Substitutions in a minibinder for the TrpR-like protein YerC/YecD

The starting design is a helical minibinder of 77 residues, modelled against the bacterial TrpR-like protein YerC/YecD. All structures and binding effects described here come from a prediction model, and none from a laboratory measurement.

Target sequence, possibly a single domain: MNQKLKDEATDRLFEAILSLRSVDEAYAFFEDLCTVAELKSMAQRLHVAIMLRQGSTYTDICQTTGVSTATISRVNRSLEYGADGYKLALERLQSGGHIQLAGHTGKDPLTNENH

Starting binder: SRRSRERREGLMFSPEILEEVTREFRDAVANGNTDMINDIRTDVLEDAAESIDDYEEDDPEAAALLLALVAEIRAAQ

Predicted complex (target, then binder):
């Protein structure tokens, strides 16, 4: 856990997020909380994480999402060296039928050394 | 060395990625692509603020490129 983020206000934010019961409620809350650009950026980072776990190349991710290579590198670092928050969320999205991740090991790890 | 290479793998940006991000930034400025400018600024400035000491220790080439990119981003404001 990144200690720079830990405080009571941040805990309250996460408690508010955890109280949301539907995608419609999430749209309402985040529309009030965020600018359009902030929400778009968060959604794009999640999309990048999904594509990385599906085995997409940086080129394919740029073409599909329009994000910079800096964004892809940040998300990749978080997937490999982060707090496992992306891994947890993606597992739950897959289990809930919202996304499909690449089948295991169909991709040779040597094809992409940075994963 | 192997040890140095392994430490560099933990950094967000390699020299090669920093060169590409620099090109992406210049293109975004030239084309008025404000979303791309803002994305790059946020990720690069935050990484530099948090990790520049790690870059200087583990990958001096990346450190130099990162600092040059930071300067270019700040000059474009």
């Amino acid at each position: 856990m990144n200690q720079k983020l830990k405080d009571e206000a941040t805990d309250r934010l996460f408690e508010a997020i955890l109280s949301l019961r539907s995608v419609d409620e999430a749209y309402a809350f985040f529309e009030d909380l965020c600018t359009v650009a902030e929400l778009k950026s968060m959604a794009q980072r999640l999309h990048v994480a999904i594509m990385l776990r599906q085995g997409s190349t940086y080129t394919d991710i740029c073409q599909t999402t329009g994000v910079s290579t800096a964004t892809i590198s940040r998300v990749n670092r978080s997937l490999e060296y982060g707090a496992d928050g992306y891994k947890l969320a993606l597992e739950r999205l897959q289990s809930g039928g919202h996304i499909q991740l690449a089948g295991h090991t169909g991709k040779d790890p040597l094809t992409n050394e940075n994963h | 060395s192997r040890r140095s290479r392994e430490r560099r793998e933990g950094l967000m940006f390699s020299p090669e990625i920093l060169e590409e991000v620099t090109r992406e930034f210049r293109d975004a400025v030239a084309n008025g692509n404000t979303d791309m400018i803002n994305d790059i600024r946020t990720d690069v400035l935050e990484d530099a603020a948090e990790s520049i000491d790690d870059y200087e220790e583990d990958d001096p080439e990346a450190a130099a490129l990162l600092l040059a990119l930071v300067a270019e981003i700040r000059a474009a404001q």

The binder covers the target's Ser68, in a loop, and the helical stretch from Thr69 to Arg77. From a binder loop, Met12 lies against Ser73, Arg74 and Arg77, and Phe13 against Ala70 and Ser73. In binder helix 2, Ile17, Val21 and Glu24 gather around Thr69. In binder helix 3, Met36 and Ile40 meet Ser68, while Asp43 and Glu46 form salt bridges with Arg74. Each candidate is compared with the parent sequence, meaning the best design so far.

1. What does E24A do in binder helix 2? Prediction: It is computed to be strongly unfavorable. Glu24 rests against the target's Ser68 and Thr69 and hydrogen-bonds to Thr69, including its backbone. Alanine's methyl group cannot make such bonds, which may be why the model finds no reliable placement for the binder.

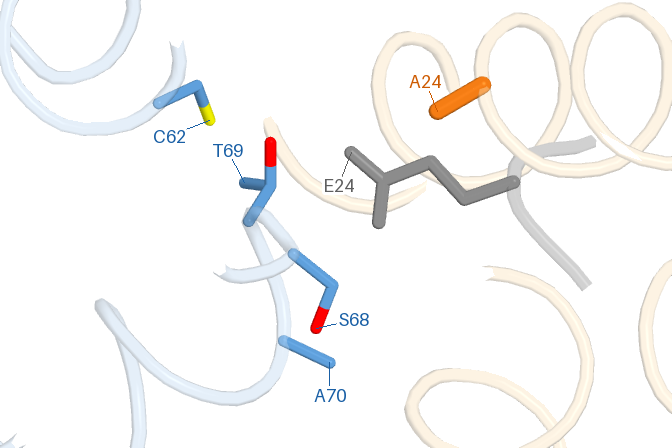
E24A beside target Ser68 and Thr69, with the old side chain in gray, the new one in orange and target residues in blue. Here and below, any dashes link polar atoms that lie close in one sampled model; the discussion ignores those that don't recur across predictions.

2. How does E9V+I17G fare? Prediction: The candidate is far less likely to bind, by the model, and has no dependable pose. Glu9, in helix 1, only grazes the target's Tyr81, whereas Ile17 sits against Thr69. Glycine removes that side chain and tends to destabilize helices, making it a plausible cause, but the substitutions are not tested separately.

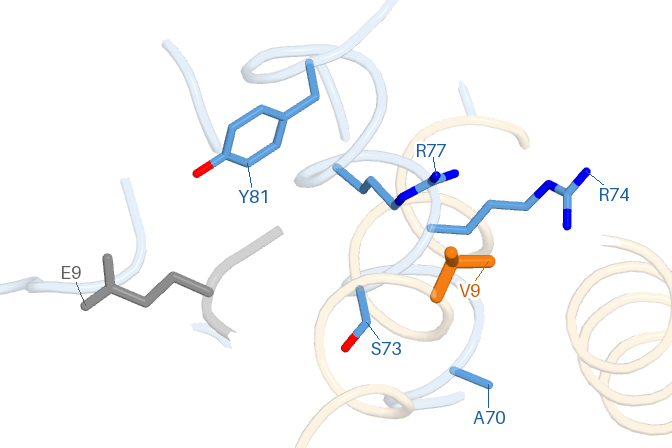
E9V, overlaid on the earlier pose, near target Arg77 and Tyr81.

3. What follows from D39I in helix 3? Prediction: It is expected to hurt. Asp39 brushes the target's Thr71, and isoleucine brushes Ser68 and Thr71. Such faint contacts explain little, though a hydrocarbon side chain may be a poor neighbor for two hydroxyl groups.

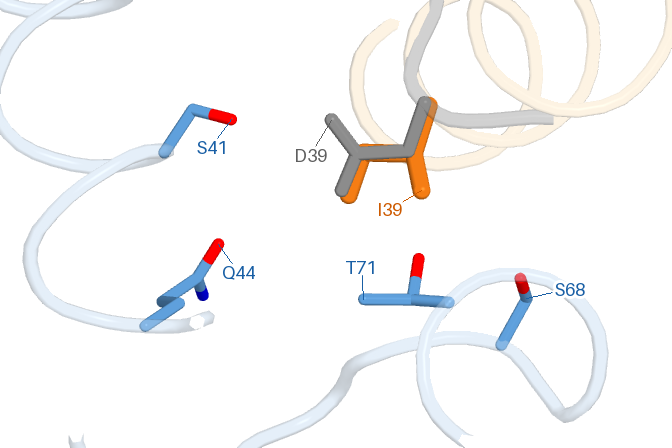
D39I near target Ser68 and Thr71.

4. Does E50D, also in helix 3, matter? Prediction: It is predicted to be harmless, with no gain either. Neither acid keeps a lasting contact with the target, and the charge is unchanged. The parent sequence stays.

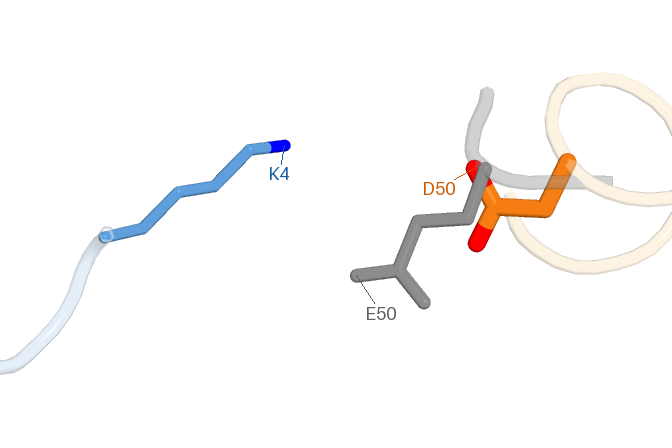
E50D shown with target Lys4.

5. What is the effect of E24Q? Prediction: Computed binding stays about level, and Glu24 is retained. Glutamine reproduces the packing against the target's Ser68 and Thr69 and the hydrogen bonds to Thr69. This suggests that reach and hydrogen bonding count for more here than negative charge.

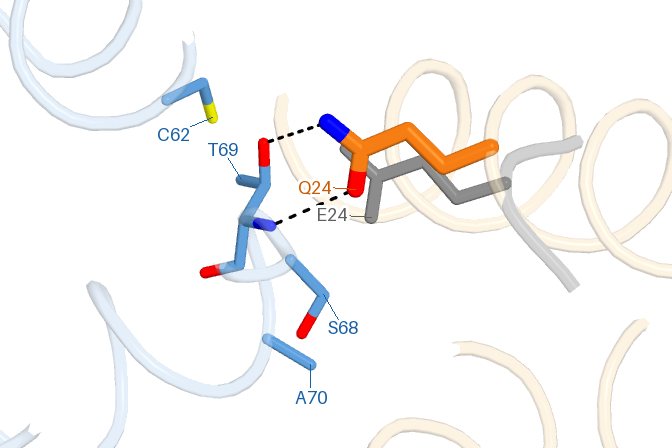
E24Q beside target Ser68 and Thr69.

6. How does M12Q in the binder loop compare? Prediction: The candidate is about as likely to bind, by the model, and is not carried forward. Glutamine lies along the target's Ser73, Arg74 and Arg77 just as methionine does. A flexible, unbranched side chain seems sufficient, even a polar one.

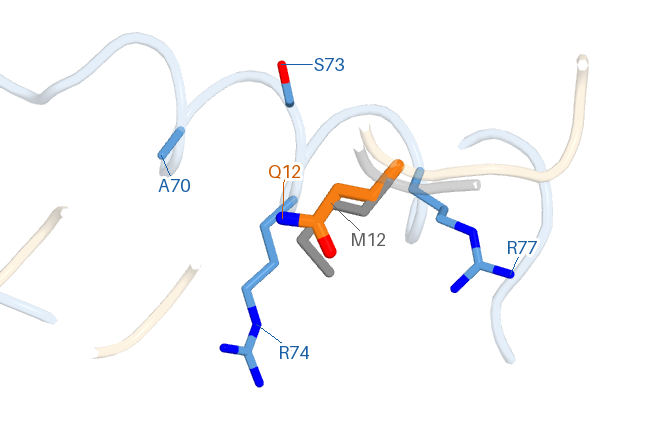
M12Q with target Ser73, Arg74 and Arg77.

7. What happens with M12W+E46W? Prediction: The pair is predicted to be harmful. Trp12 still meets the target's Arg74 and Arg77 and has a backbone hydrogen bond with Ser73, while the binder's Asp39 gains hydrogen bonds to Ser68 and Thr71. Trp46, however, only leans on Arg74, where Glu46 made a salt bridge. The lost charge pairing or the bulk of either ring could outweigh the gains.

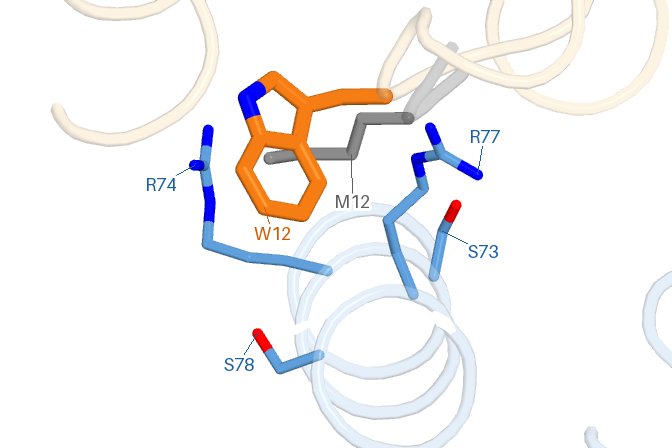
M12W with target Ser73, Arg74 and Arg77.

8. What does I40Y do in helix 3? Prediction: It is computed to be unfavorable. Tyrosine keeps isoleucine's contact with the target's Ser68 and adds Ala70, which the binder's Asp43 now also touches. But the binder's Glu24 loses its packing against Ser68 and Thr69, so the larger ring may be crowding a sensitive neighbor.

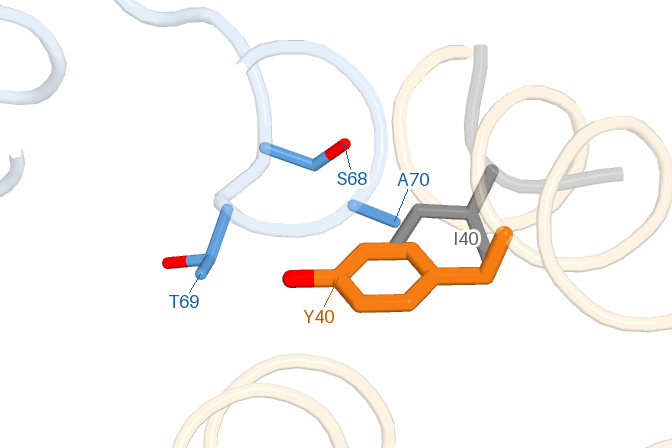
I40Y near target Ser68, Thr69 and Ala70.

9. How does E9A+D35N fare? Prediction: Little change is expected, and the parent sequence stands. Ala9 skims the target's Tyr81 as Glu9 does, and position 35, in helix 3, has no persistent contact with either side chain. Both acids appear dispensable, which adds to the suspicion that I17G caused the loss in candidate 2.

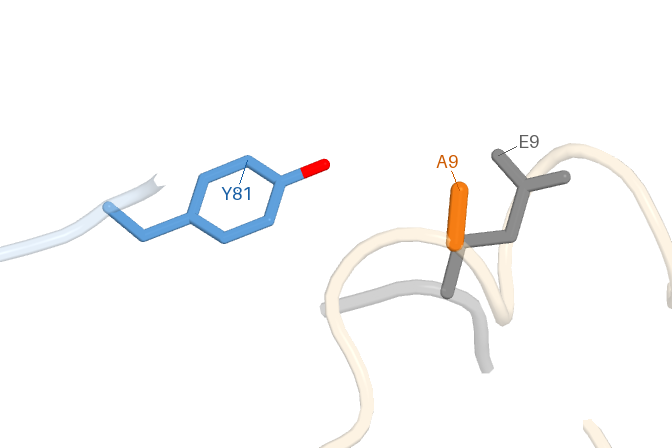
E9A near target Tyr81.

10. What comes of G10R in helix 1? Prediction: It is expected to help, and the candidate becomes the parent sequence. Gly10 scarcely reaches the target's Arg77 and Tyr81. Arginine lies against Tyr81 and has a backbone hydrogen bond with Arg77. Its long side chain and flat, charged tip suit an aromatic ring, and replacing glycine may also steady the helix.

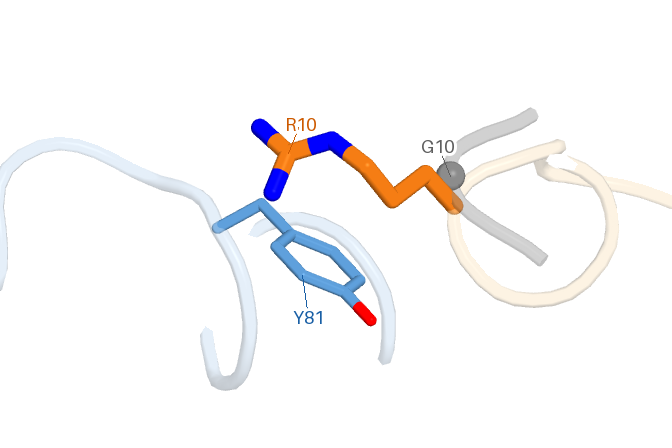
G10R beside target Tyr81.

11. What is the effect of F13V in the loop? Prediction: The binder is less likely to bind, by the model. Phe13 covers the target's Ala70 and Ser73, but valine only just reaches Ser73. The binder's Met12 also loses contact with Arg77, and its Ile17 with Tyr58. The ring probably fills space and holds its neighbors in position.

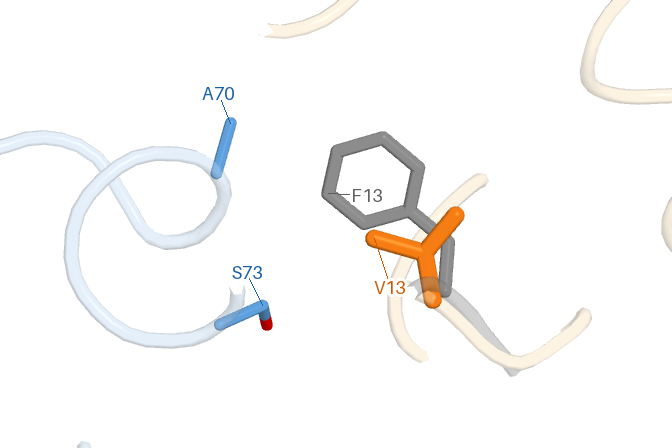
F13V near target Ala70 and Ser73.

12. How does E24K+E46L compare? Prediction: It is predicted to be very harmful, leaving the binder's position uncertain. Lysine cannot accept hydrogen bonds as Glu24 can at the target's Thr69, and leucine cannot replace Glu46's salt bridge with Arg74. Either loss could contribute.

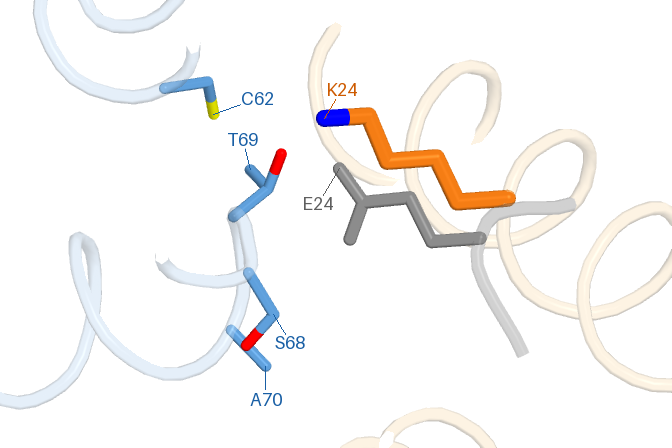
E24K near target Ser68 and Thr69.

13. What does D39E+D47E do in helix 3? Prediction: The pair is computed to be favorable, and both substitutions are carried forward. The aspartates barely meet the target. Glu39, one carbon longer, nestles against the target's Val67 and Ser68 and hydrogen-bonds to Thr71 and to Ser68, including its backbone. Glu47 forms a salt bridge with Arg77. Elsewhere, the binder's Asp43 gains a backbone hydrogen bond with Arg74, and its Ile17 leaves Thr69. Extra reach plausibly helps both acids, though their shares cannot be separated.

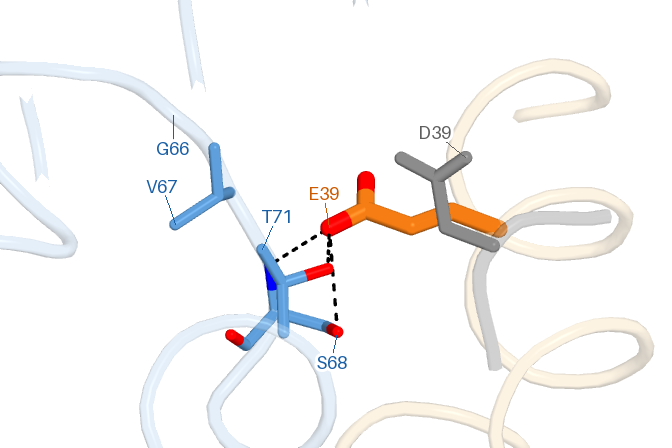
D39E with target Val67, Ser68 and Thr71.

14. What follows from E24S? Prediction: It is expected to hurt badly. Serine makes no steady contact with the target, giving up Glu24's hold on Ser68 and Thr69. Given the result with glutamine, a polar group apparently serves here only if its side chain is long enough.

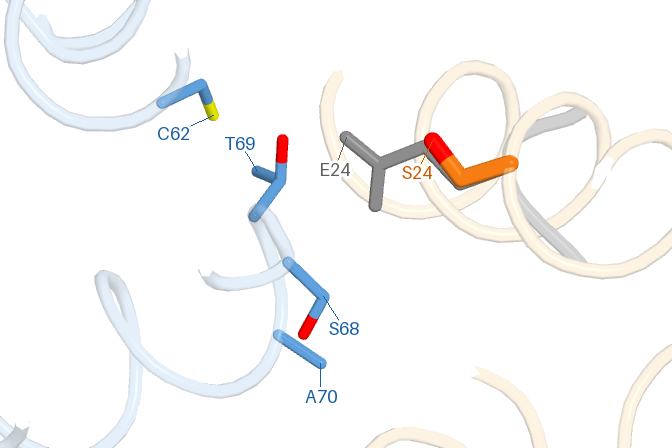
E24S near target Ser68 and Thr69.

15. How does E39R fare? Prediction: The model rates the candidate less likely to bind. Arginine trades Glu39's contacts with the target's Val67, Ser68 and Thr71 for a hydrogen bond to the Gly66 backbone. Its side chain is a hydrogen-bond donor, and this site seems to prefer an acceptor.

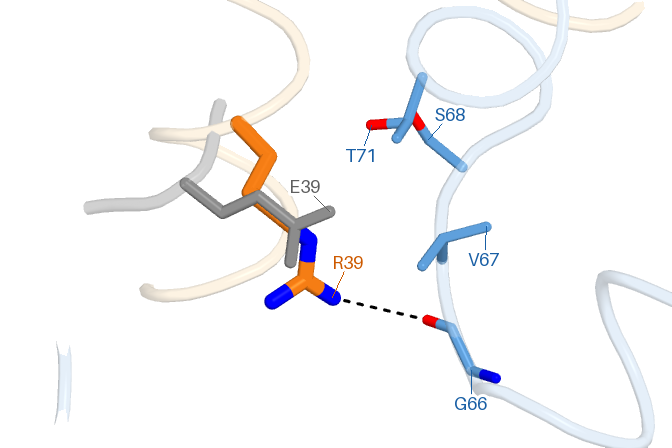
E39R with target Gly66, Ser68 and Thr71.

16. What happens with E24K+D43T? Prediction: This is computed to be highly unfavorable, with no trustworthy pose. Besides removing Glu24, it removes Asp43, which in the current parent sequence forms salt bridges with the target's Arg45 and Arg74 and hydrogen-bonds to Thr71. Uncharged threonine cannot form those bridges. E24K is shared with candidate 12 and is a likely culprit, but it never appears alone.

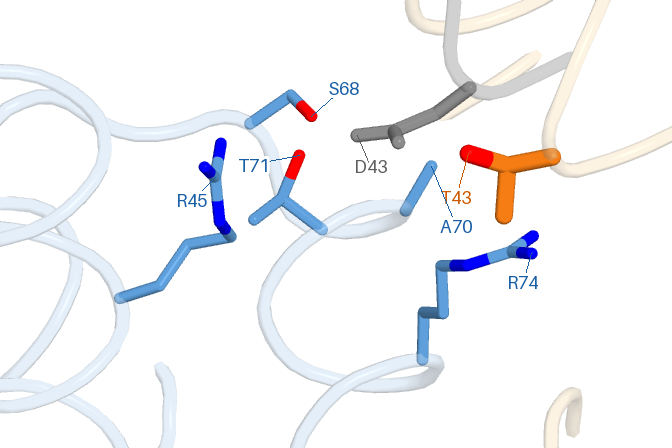
D43T near target Arg45, Thr71 and Arg74.

17. What is the effect of E39L? Prediction: It is predicted to be harmful. Leucine makes only glancing contact with the target's Gln44, Gly66, Val67, Ser68 and Thr71, and Glu39's hydrogen bonds disappear. As with isoleucine, nonpolar bulk seems ill suited to this polar spot.

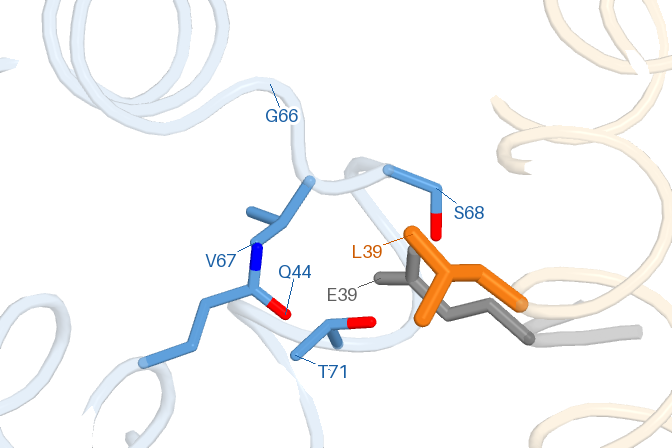
E39L with target Val67, Ser68 and Thr71.

18. What does D43E do in helix 3? Prediction: It is expected to help, and it is kept. Glutamate preserves the salt bridge with the target's Arg74 and lies against Ala70, Thr71 and Arg74, but gives up the Arg45 bridge and the hydrogen bonds to Thr71. The binder's Glu24 gains a hydrogen bond to Ser68 as its Glu39 loses one. These mixed changes do not clearly account for the improvement.

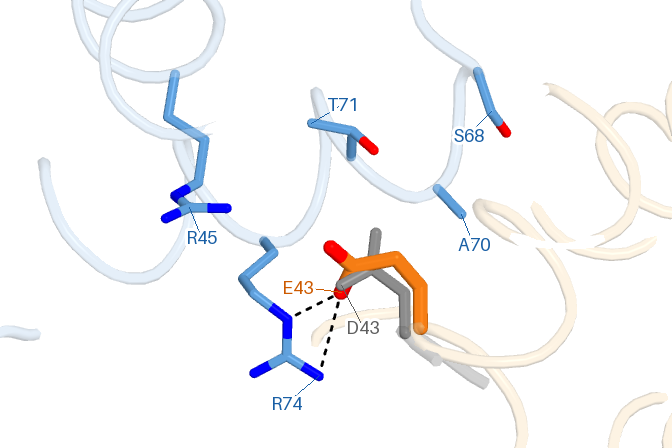
D43E with target Arg45, Thr71 and Arg74.

The best design overall carries G10R+D39E+D43E+D47E. By the model, it is far more likely to bind than the starting design, and its interface is predicted with confidence.

Final binder: SRRSRERRERLMFSPEILEEVTREFRDAVANGNTDMINEIRTEVLEEAAESIDDYEEDDPEAAALLLALVAEIRAAQ

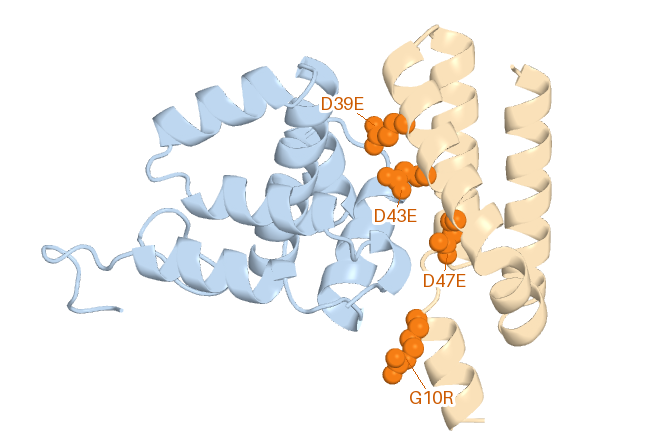
The whole final complex, with the target in pale blue, the binder in pale orange and side chains that differ from the start as orange spheres.

Against this target, the predictions favor long hydrogen-bond acceptors around Ser68, Thr69 and Thr71: glutamate or glutamine at binder position 24, and glutamate at 39. They favor acids facing the target's arginines, with binder Glu43 and Glu46 at Arg74 and Glu47 at Arg77, although the evidence for 46 and 47 comes only from paired substitutions. Packing comes from the binder's Arg10 against Tyr81, methionine or glutamine at 12, the Phe13 ring over Ala70 and Ser73, and Ile40 at Ser68.

The predictions argue most strongly against short side chains at binder position 24. They also disfavor isoleucine, leucine or arginine at 39, valine at 13 and tyrosine at 40. Lysine at 24, glycine at 17 and tryptophan at 12 or 46 deserve caution, though each appears only alongside another substitution.